Reading an antibody interface with an archaeal cyclophilin-like protein

The starting design is an antibody Fv that sits on its target, an archaeal cyclophilin TM1367-like domain-containing protein, mainly through its heavy chain. Every structure and change in binding here is a computed prediction, and none is a measurement.

Target: MGNRISFLIGNIEFEAELNDSDTANAVWLAAPFTSYTNIWGGEIYFEIPVKTRLENGRRIMTPGEIAYWPEGQALCIFFGPTPVGKGDKPVAISDVTPIGKVDGPIEILESVGDRTKVTVRIA

Starting design: VH: EVQLVESGGGLVQPGGSLRLSCAASGFTFSSLFMHWVRQAPGKGLEWVAYIDLELGSTDYADSVKGRFTISADTSKNTAYLQMNSLRAEDTAVYYCARGNLSRGPPYAFVFKYWGQGTLVTVSS VL: DIQMTQSPSSLSASVGDRVTITCRASQDINKDLAWYQQKPGKAPKLLIYSADKLQSGVPSRFSGSGSGTDFTLTISSLQPEDFATYYCQQTNQAPLTFGQGTKVEIK

The predicted pose of the binder on its target:
Amino acid sequence: MGNRISFLIGNIEFEAELNDSDTANAVWLAAPFTSYTNIWGGEIYFEIPVKTRLENGRRIMTPGEIAYWPEGQALCIFFGPTPVGKGDKPVAISDVTPIGKVDGPIEILESVGDRTKVTVRIA
Amino acid sequence: EVQLVESGGGLVQPGGSLRLSCAASGFTFSSLFMHWVRQAPGKGLEWVAYIDLELGSTDYADSVKGRFTISADTSKNTAYLQMNSLRAEDTAVYYCARGNLSRGPPYAFVFKYWGQGTLVTVSS
Amino acid sequence: DIQMTQSPSSLSASVGDRVTITCRASQDINKDLAWYQQKPGKAPKLLIYSADKLQSGVPSRFSGSGSGTDFTLTISSLQPEDFATYYCQQTNQAPLTFGQGTKVEIK
């Protein structure tokens, strides 16, 4: 069991299990914090108060994955195809650091609104 | 500073081929998208194609699918547009363009940087 | 494919006038819209991105608004250097598409 965080976005709440990356640990230590969502196809992203360098970078993701995007200083939650991908898998705009996965059904993420307050807490 | 310079335009007969180049400088990483956008004389802007420089994936406007191929040589920091089976309606100034990744994912499709354009004339 | 329709196709205005140009998308594109200015013989110049965010170095008399399908570019007090053609572009998904353009001319 890795460290856990929770997300509250409007009336939608869910948890995630973080991996053991340095970036995942930095996010866990920075919680609680708030931000505002951006929607990009099957990706939710928002700026966070964490600045780390890329580690284990990749762009091809799996639905439910959470990653850190150094170029935007942002946390990304992938739940479906993005506009730059050609297939079923989410594709990030540039290399991201995988930091964890959402627990449970991810279909609720399709209902997350743009520019909605997100609160990140230790679970 | 980002700079984009197109070359390779000229006069070509219908059914002919031409290859455009876009030399880029000032980029800090290879994950950028490169686009071609064209403008027929006296007409509006039309997006043609993009390439994901890292993954190599591409997409094209319907008007050019099967005839045009976008590619890149990252060691030369250059993108290409191979244009085959050219038609009169392909006559245009061709611009290469780049988004701005530092502003978020949708900005890959927002054209902050443009080259000067290169003219392609398809005439019998 | 997402079609972008600009209105008007052209307009005549005087220096100091407030100018409004509209752009309509054939489907919901959230705020994924950019505005460009183009002068004859030049490449387009980015003015507005994300519907309402001003690009660095662009004068504050330019503003954008809208979301979903209906978008507006406003020039609050037209200057001599603003006589140009303006294009909207949806940035939501490929194939990327532009409006047909709006030419702003001296009255």
């Amino acid at each position: 069991m890795g460290n856990r965080i929770s997300f509250l976005i409007g009336n939608i709440e869910f948890e995630a299990e973080l991996n053991d990356s340095d970036t995942a640990n930095a996010v866990w230590l920075a919680a609680p914090f708030t931000s505002y969502t951006n929607i990009w196809g099957g990706e939710i992203y928002f700026e966070i108060p964490v600045k780390t360098r890329l580690e284990n970078g990749r762009r091809i993701m799996t639905p439910g994955e959470i990653a850190y995007w150094p170029e935007g200083q942002a946390l990304c939650i992938f739940f479906g195809p993005t506009p730059v991908g050609k297939g079923d898998k989410p594709v990030a705009i540039s290399d991201v650091t995988p930091i964890g996965k959402v627990d449970g059904p991810i279909e609720i993420l399709e209902s997350v609104g743009d520019r909605t307050k997100v609160t990140v807490r230790i679970a | 500073e980002v700079q984009l310079v197109e070359s390779g335009g000229g006069l070509v007969q219908p059914g002919g081929s031409l290859r455009l180049s876009c030399a880029a400088s000032g980029f800090t990483f290879s994950s950028l998208f490169m686009h071609w956008v064209r403008q027929a004389p006296g007409k509006g802007l039309e997006w043609v194609a993009y390439i994901d420089l890292e993954l190599g994936s591409t997409d094209y406007a319907d008007s050019v699918k099967g005839r045009f191929t976008i590619s890149a040589d990252t060691s030369k920091n250059t993108a290409y547009l191979q244009m085959n089976s050219l038609r009169a309606e392909d006559t245009a100034v061709y611009y290469c363009a780049r988004g701005n990744l530092s502003r978020g994912p949708p900005y890959a499709f927002v054209f902050k940087y443009w080259g000067q354009g290169t003219l392609v004339t398809v005439s019998s | 494919d997402i079609q972008m329709t600009q209105s008007p196709s052209s307009l005549s205005a005087s220096v100091g006038d407030r100018v409004t140009i509209t752009c309509r998308a054939s489907q919901d594109i959230n705020k994924d819209l950019a505005w460009y200015q183009q002068k004859p013989g030049k490449a387009p110049k980015l003015l507005i991105y994300s519907a309402d965010k001003l690009q660095s170095g662009v004068p504050s008399r330019f503003s954008g608004s809208g979301s979903g399908t209906d978008f507006t570019l406003t020039i609050s007090s037209l200057q001599p250097e603003d006589f140009a053609t303006y294009y909207c572009q949806q940035t939501n998904q490929a194939p990327l598409t532009f409006g047909q353009g709006t030419k702003v001319e001296i009255k």

Numbering runs sequentially along each chain, without an antibody scheme. Heavy CDR3 lies across target Trp40, Tyr45, Trp69 and Ile93 and reaches Pro83 and Val84. Heavy CDR2 meets target Arg59 and Lys86, while the light chain sits by target Asp114 and Arg115. Each mutant is built on the best design so far, called the template.

Q: What do heavy S31A and F33V do? Ser31 has no lasting contact, while Phe33 rests against target Val84 and Ile93.

A: They are predicted to weaken binding and are dropped. The mutant cannot be placed reliably, though valine may be too short to fill the ring's space.

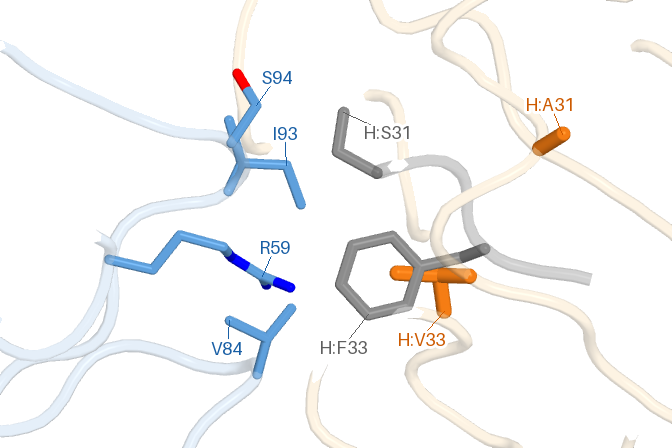
Heavy F33V and S31A near target Arg59, Val84 and Ile93, with old side chains gray, new ones orange and target residues blue. In every panel, a dashed line is a polar contact in that particular model; the text counts only contacts that most of the models share.

Q: What about light N30Q and K53R? Asn30 lies against target Asp114, and Lys53 is near the similarly charged target Arg115.

A: The pair is predicted to be tolerated, with no clear gain, so the template stays. Gln30 grazes target Ile39, and Arg53 preserves the like-charge pairing.

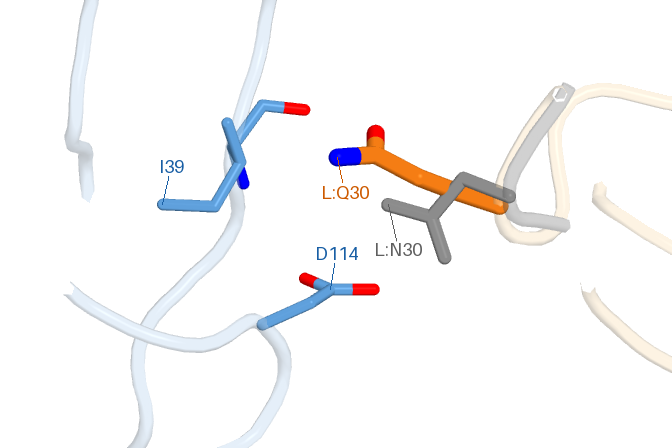
Light N30Q beside target Ile39 and Asp114.

Q: How do heavy E54K and P105T fare? Glu54 forms a salt bridge with target Arg59, near target Asp95. Pro105 nestles among target Trp40, Tyr45, Trp69 and Ile93.

A: This mutant is predicted to be severely damaging and is discarded. Its pose is uncertain. Lysine could repel Arg59, and threonine may suit the aromatic patch less well than proline's ring.

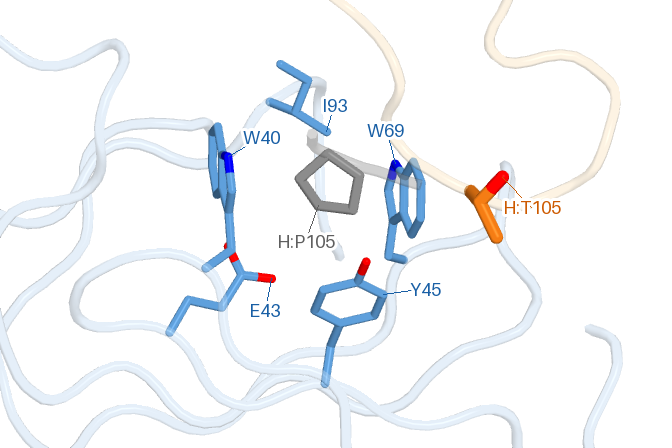
Heavy P105T, laid onto the earlier pose, among target Trp40, Tyr45, Trp69 and Ile93.

Q: And heavy E54T with F109Y? Glu54 pairs with target Arg59, and Phe109 covers target Pro83 and Val84.

A: Predicted binding diminishes, and neither is kept. No dependable pose emerges, but a lost charge or a hydroxyl on a nonpolar surface could be responsible.

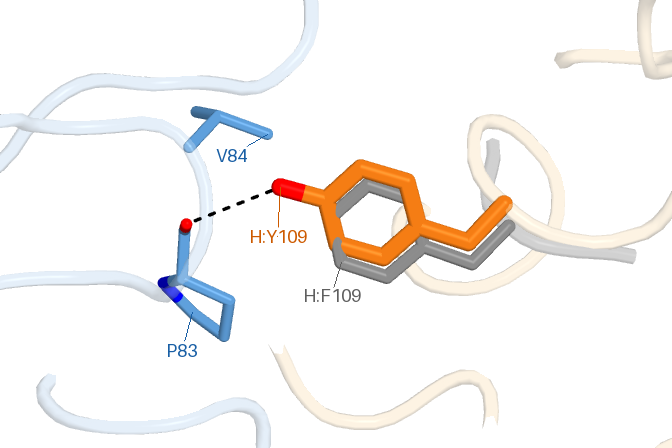
Heavy F109Y beside target Pro83 and Val84.

Q: What follows from heavy D52G and P106V? Asp52 also bridges to target Arg59, and Pro106 leans on target Trp40.

A: Binding is predicted to weaken sharply, so the template stands. The new contacts are unclear. Removing an acid and loosening two loops are plausible costs that this mutant cannot separate.

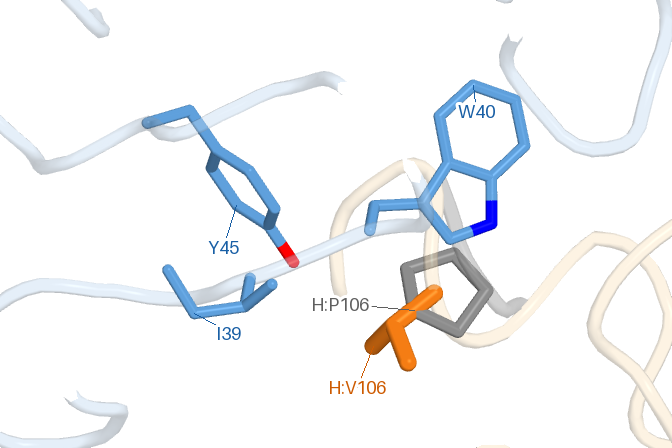
Heavy P106V near target Ile39, Trp40 and Tyr45.

Q: What do heavy E54D and light N92F do? Glu54 sits by target Arg59 and Asp95, and Asn92 just brushes target Pro83.

A: They are predicted to strengthen binding, and both enter the template. Asp54 keeps the salt bridge and the acidic neighbor, and Phe92 still only brushes Pro83, so the contacts do not explain the gain.

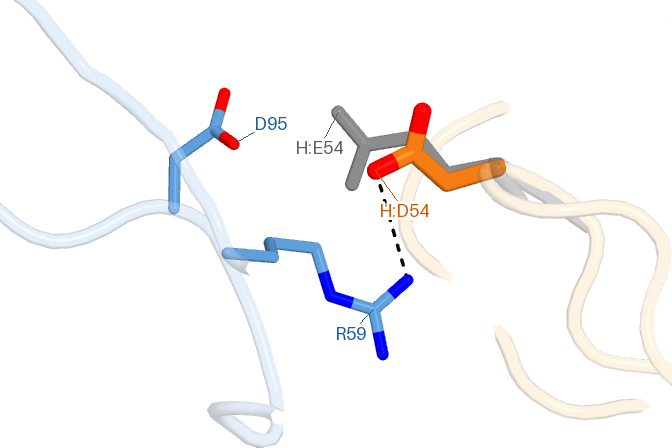
Heavy E54D with target Arg59 and Asp95.

Q: How about heavy D54V and L101F? Asp54 pairs with target Arg59, and Leu101 presses against target Ile93.

A: The combination is predicted to be damaging and is set aside. Phe101 extends its contacts to target Glu71 and Ser94, but Val54 hardly reaches Arg59. The lost salt bridge may outweigh any added packing.

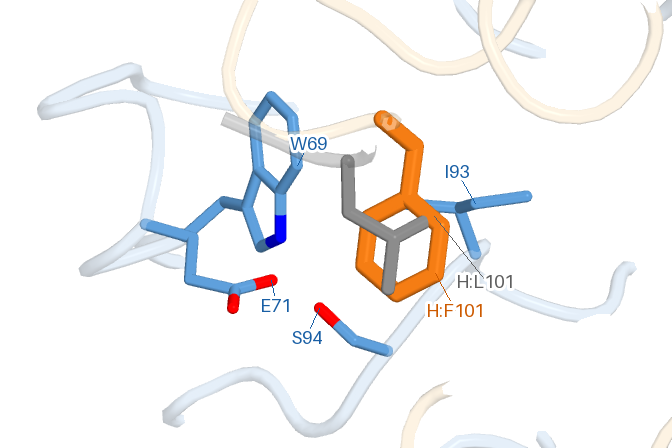
Heavy L101F among target Trp69, Glu71, Ile93 and Ser94.

Q: What happens with heavy F33L and T58D? Phe33 contacts target Val84 and Ile93, and Thr58 makes a backbone hydrogen bond to target Lys86.

A: Predicted binding is about unchanged, and the template stays. Leu33 keeps Ile93 but loses Val84, while Asp58 retains the hydrogen bond and adds a salt bridge to Lys86. The effects may cancel.

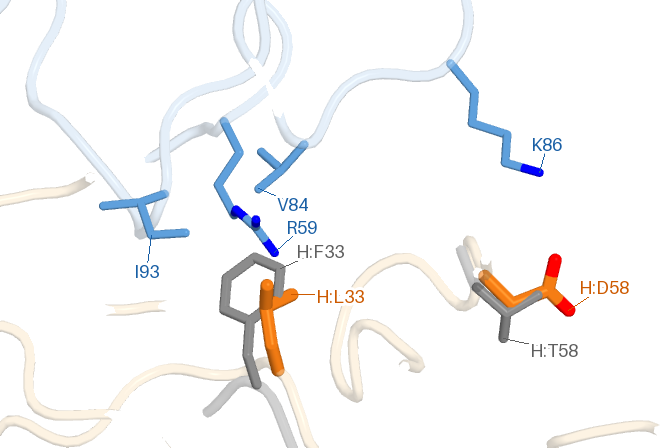
Heavy F33L and T58D with target Arg59, Val84, Lys86 and Ile93.

Q: And heavy L101I with light N30L? Leu101 rests on target Ile93, while Asn30 has no stable contact in this template.

A: Together they are predicted to boost binding, and both carry forward. Ile101 stays on Ile93, and Leu30 lightly touches target Ile39 and Asp114. A better nonpolar fit at either site could account for it.

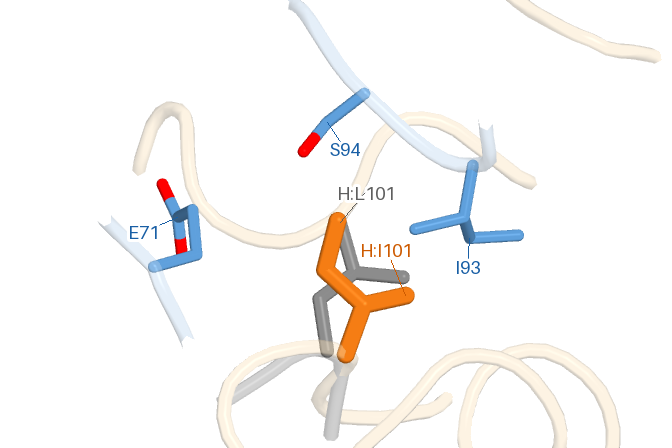
Heavy L101I near target Glu71, Ile93 and Ser94.

Q: What comes of heavy S102G and light L30S? Ser102 skims target Glu71 and Gly72, and Leu30 skims target Ile39 and Asp114.

A: They are predicted to diminish binding and are dropped. Neither new residue holds a contact, and heavy Ile101 loses its packing against target Ile93, perhaps because glycine loosens the loop. Heavy Leu55 gains target Ile60 and heavy Asp59 gains a salt bridge to target Lys86, apparently without compensating.

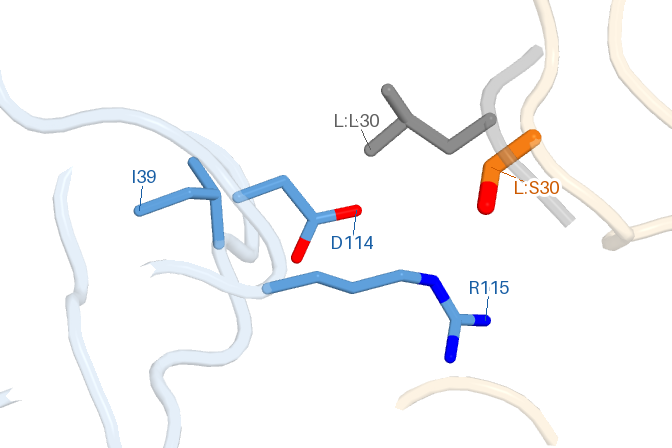
Light L30S near target Ile39, Asp114 and Arg115.

Q: How do heavy R103K and K112E fare? Neither CDR3 residue makes a persistent target contact.

A: The pair is predicted to be advantageous and joins the template. The new residues also lack steady contacts, so these offer no explanation. The lower net positive charge may matter.

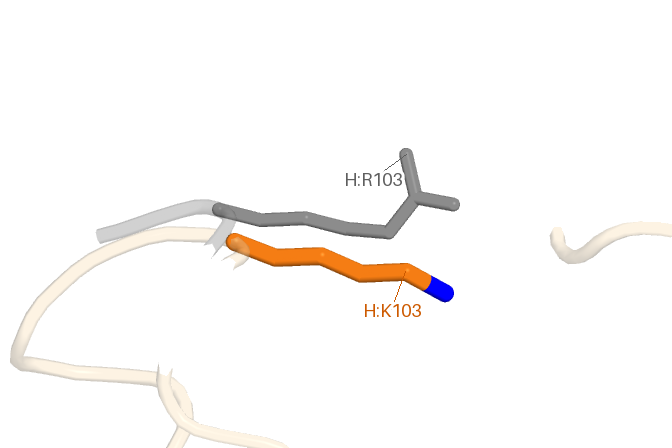
Heavy R103K, with no target residue close enough to draw.

Q: What about heavy S102G and G104H? Ser102 now brushes target Trp69 and Glu71, and Gly104 brushes target Tyr45 and Trp69.

A: Weaker binding is predicted, and the template holds. Gly102 keeps faint contact with Glu71 and His104 with Trp69, while light Lys31 stops packing against target Arg115. The loop may have shifted.

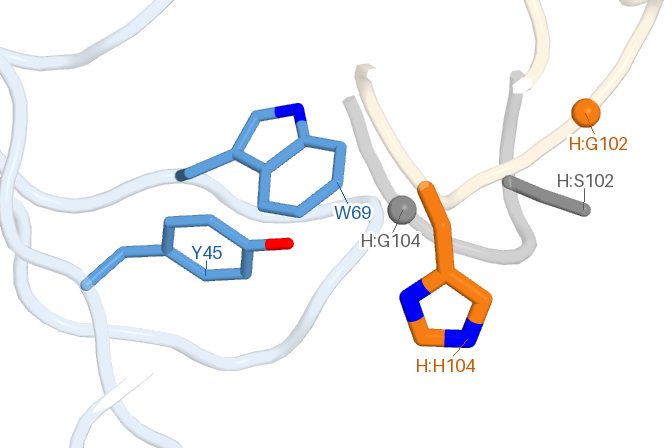
Heavy G104H and S102G by target Tyr45 and Trp69.

Q: What if heavy G104H comes with light K31N? Gly104 grazes target Tyr45 and Trp69, and Lys31 lies against target Arg115 despite their shared charge.

A: This is predicted to diminish binding and is not kept. His104 packs and hydrogen-bonds with Tyr45, and Asn31 stays against Arg115. Light Lys53 now approaches that arginine, so the repulsion may simply have moved.

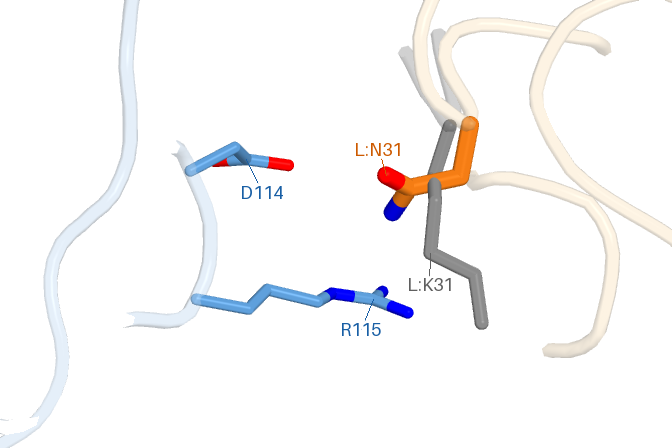
Light K31N beside target Asp114 and Arg115.

Q: And heavy F29L with G104H? Phe29 has no regular contact, and Gly104 sits at the edge of target Tyr45 and Trp69.

A: The mutations are predicted to be damaging and are left behind. His104 again hydrogen-bonds to Tyr45, but that may not repay the loss of glycine's backbone freedom or Phe29's likely support of CDR1.

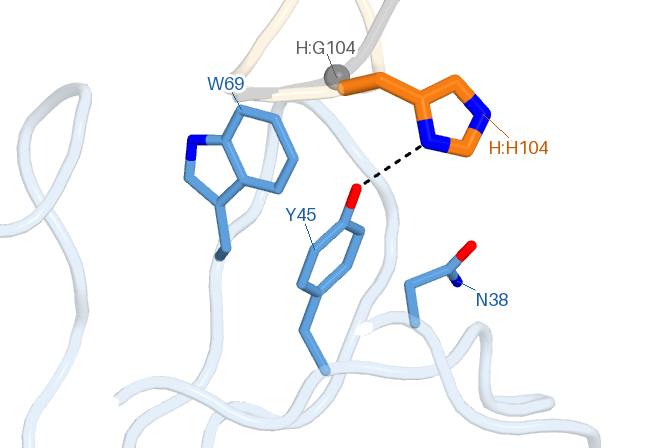
Heavy G104H near target Asn38, Tyr45 and Trp69.

Q: How does heavy G104H fare with light Q93K? Gly104 lightly meets target Tyr45 and Trp69, while Gln93 has no consistent partner on the target.

A: Binding is predicted to weaken, so the template remains. His104 only grazes those rings, Lys93 finds no partner, and light Lys31 leaves target Arg115, suggesting a change in how the antibody sits.

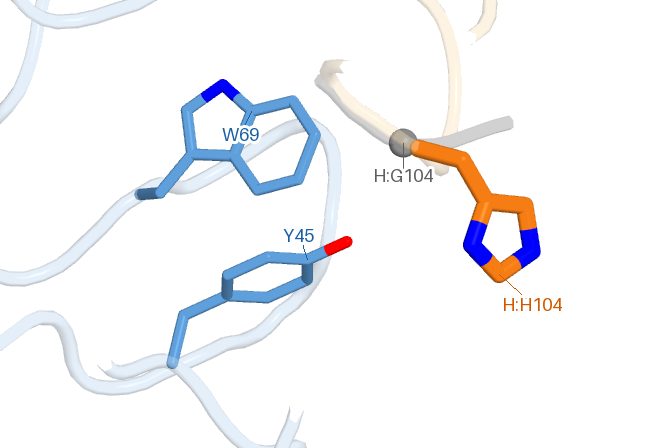
Heavy G104H beside target Tyr45 and Trp69.

Q: What do heavy L32H and G104H do? Leu32 has no lasting contact, and Gly104 skims target Tyr45 and Trp69.

A: They are predicted to weaken binding greatly and are discarded, although His104 hydrogen-bonds to Tyr45. The contacts do not explain so large a drop. Every mutant carrying G104H loses ground, which casts suspicion on it, but it is never tested alone.

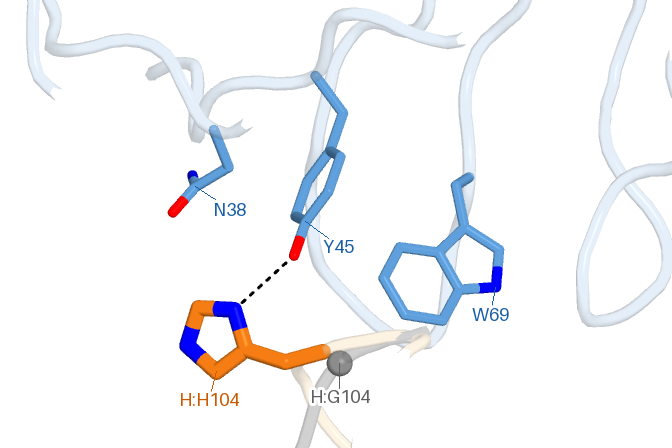
Heavy G104H with target Asn38, Tyr45 and Trp69.

The best design carries heavy E54D, L101I, R103K and K112E with light N30L and N92F. It is predicted to bind far more strongly than the start, and its interface is modelled with confidence.

Final design: VH: EVQLVESGGGLVQPGGSLRLSCAASGFTFSSLFMHWVRQAPGKGLEWVAYIDLDLGSTDYADSVKGRFTISADTSKNTAYLQMNSLRAEDTAVYYCARGNISKGPPYAFVFEYWGQGTLVTVSS VL: DIQMTQSPSSLSASVGDRVTITCRASQDILKDLAWYQQKPGKAPKLLIYSADKLQSGVPSRFSGSGSGTDFTLTISSLQPEDFATYYCQQTFQAPLTFGQGTKVEIK

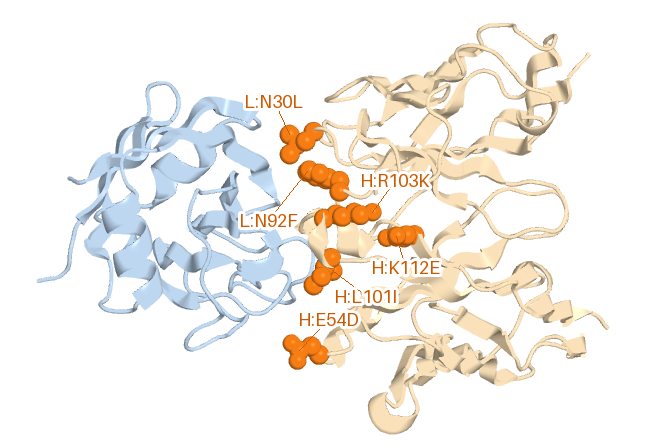
The final complex, with the target pale blue, the binder pale orange and the mutated side chains as orange spheres.

So what does this target want? The predictions favor a nonpolar center: heavy Pro105 on target Trp40, Tyr45, Trp69 and Ile93, heavy Pro106 on Trp40, and heavy Phe33, Ile101 and Ala108 around Ile93. Heavy Phe109 covers target Pro83 and Val84, and light Leu30 settles against target Ile39. Beside this center, they favor acids at heavy 52 and 54 facing target Arg59, with the backbone hydrogen bond between heavy 58 and target Lys86 retained.

They argue against removing those acids or prolines, shrinking heavy 33 to valine, or placing glycine at heavy 102 or histidine at heavy 104, even when a new contact appears. Because the mutations all come in pairs, each single-position preference remains an inference.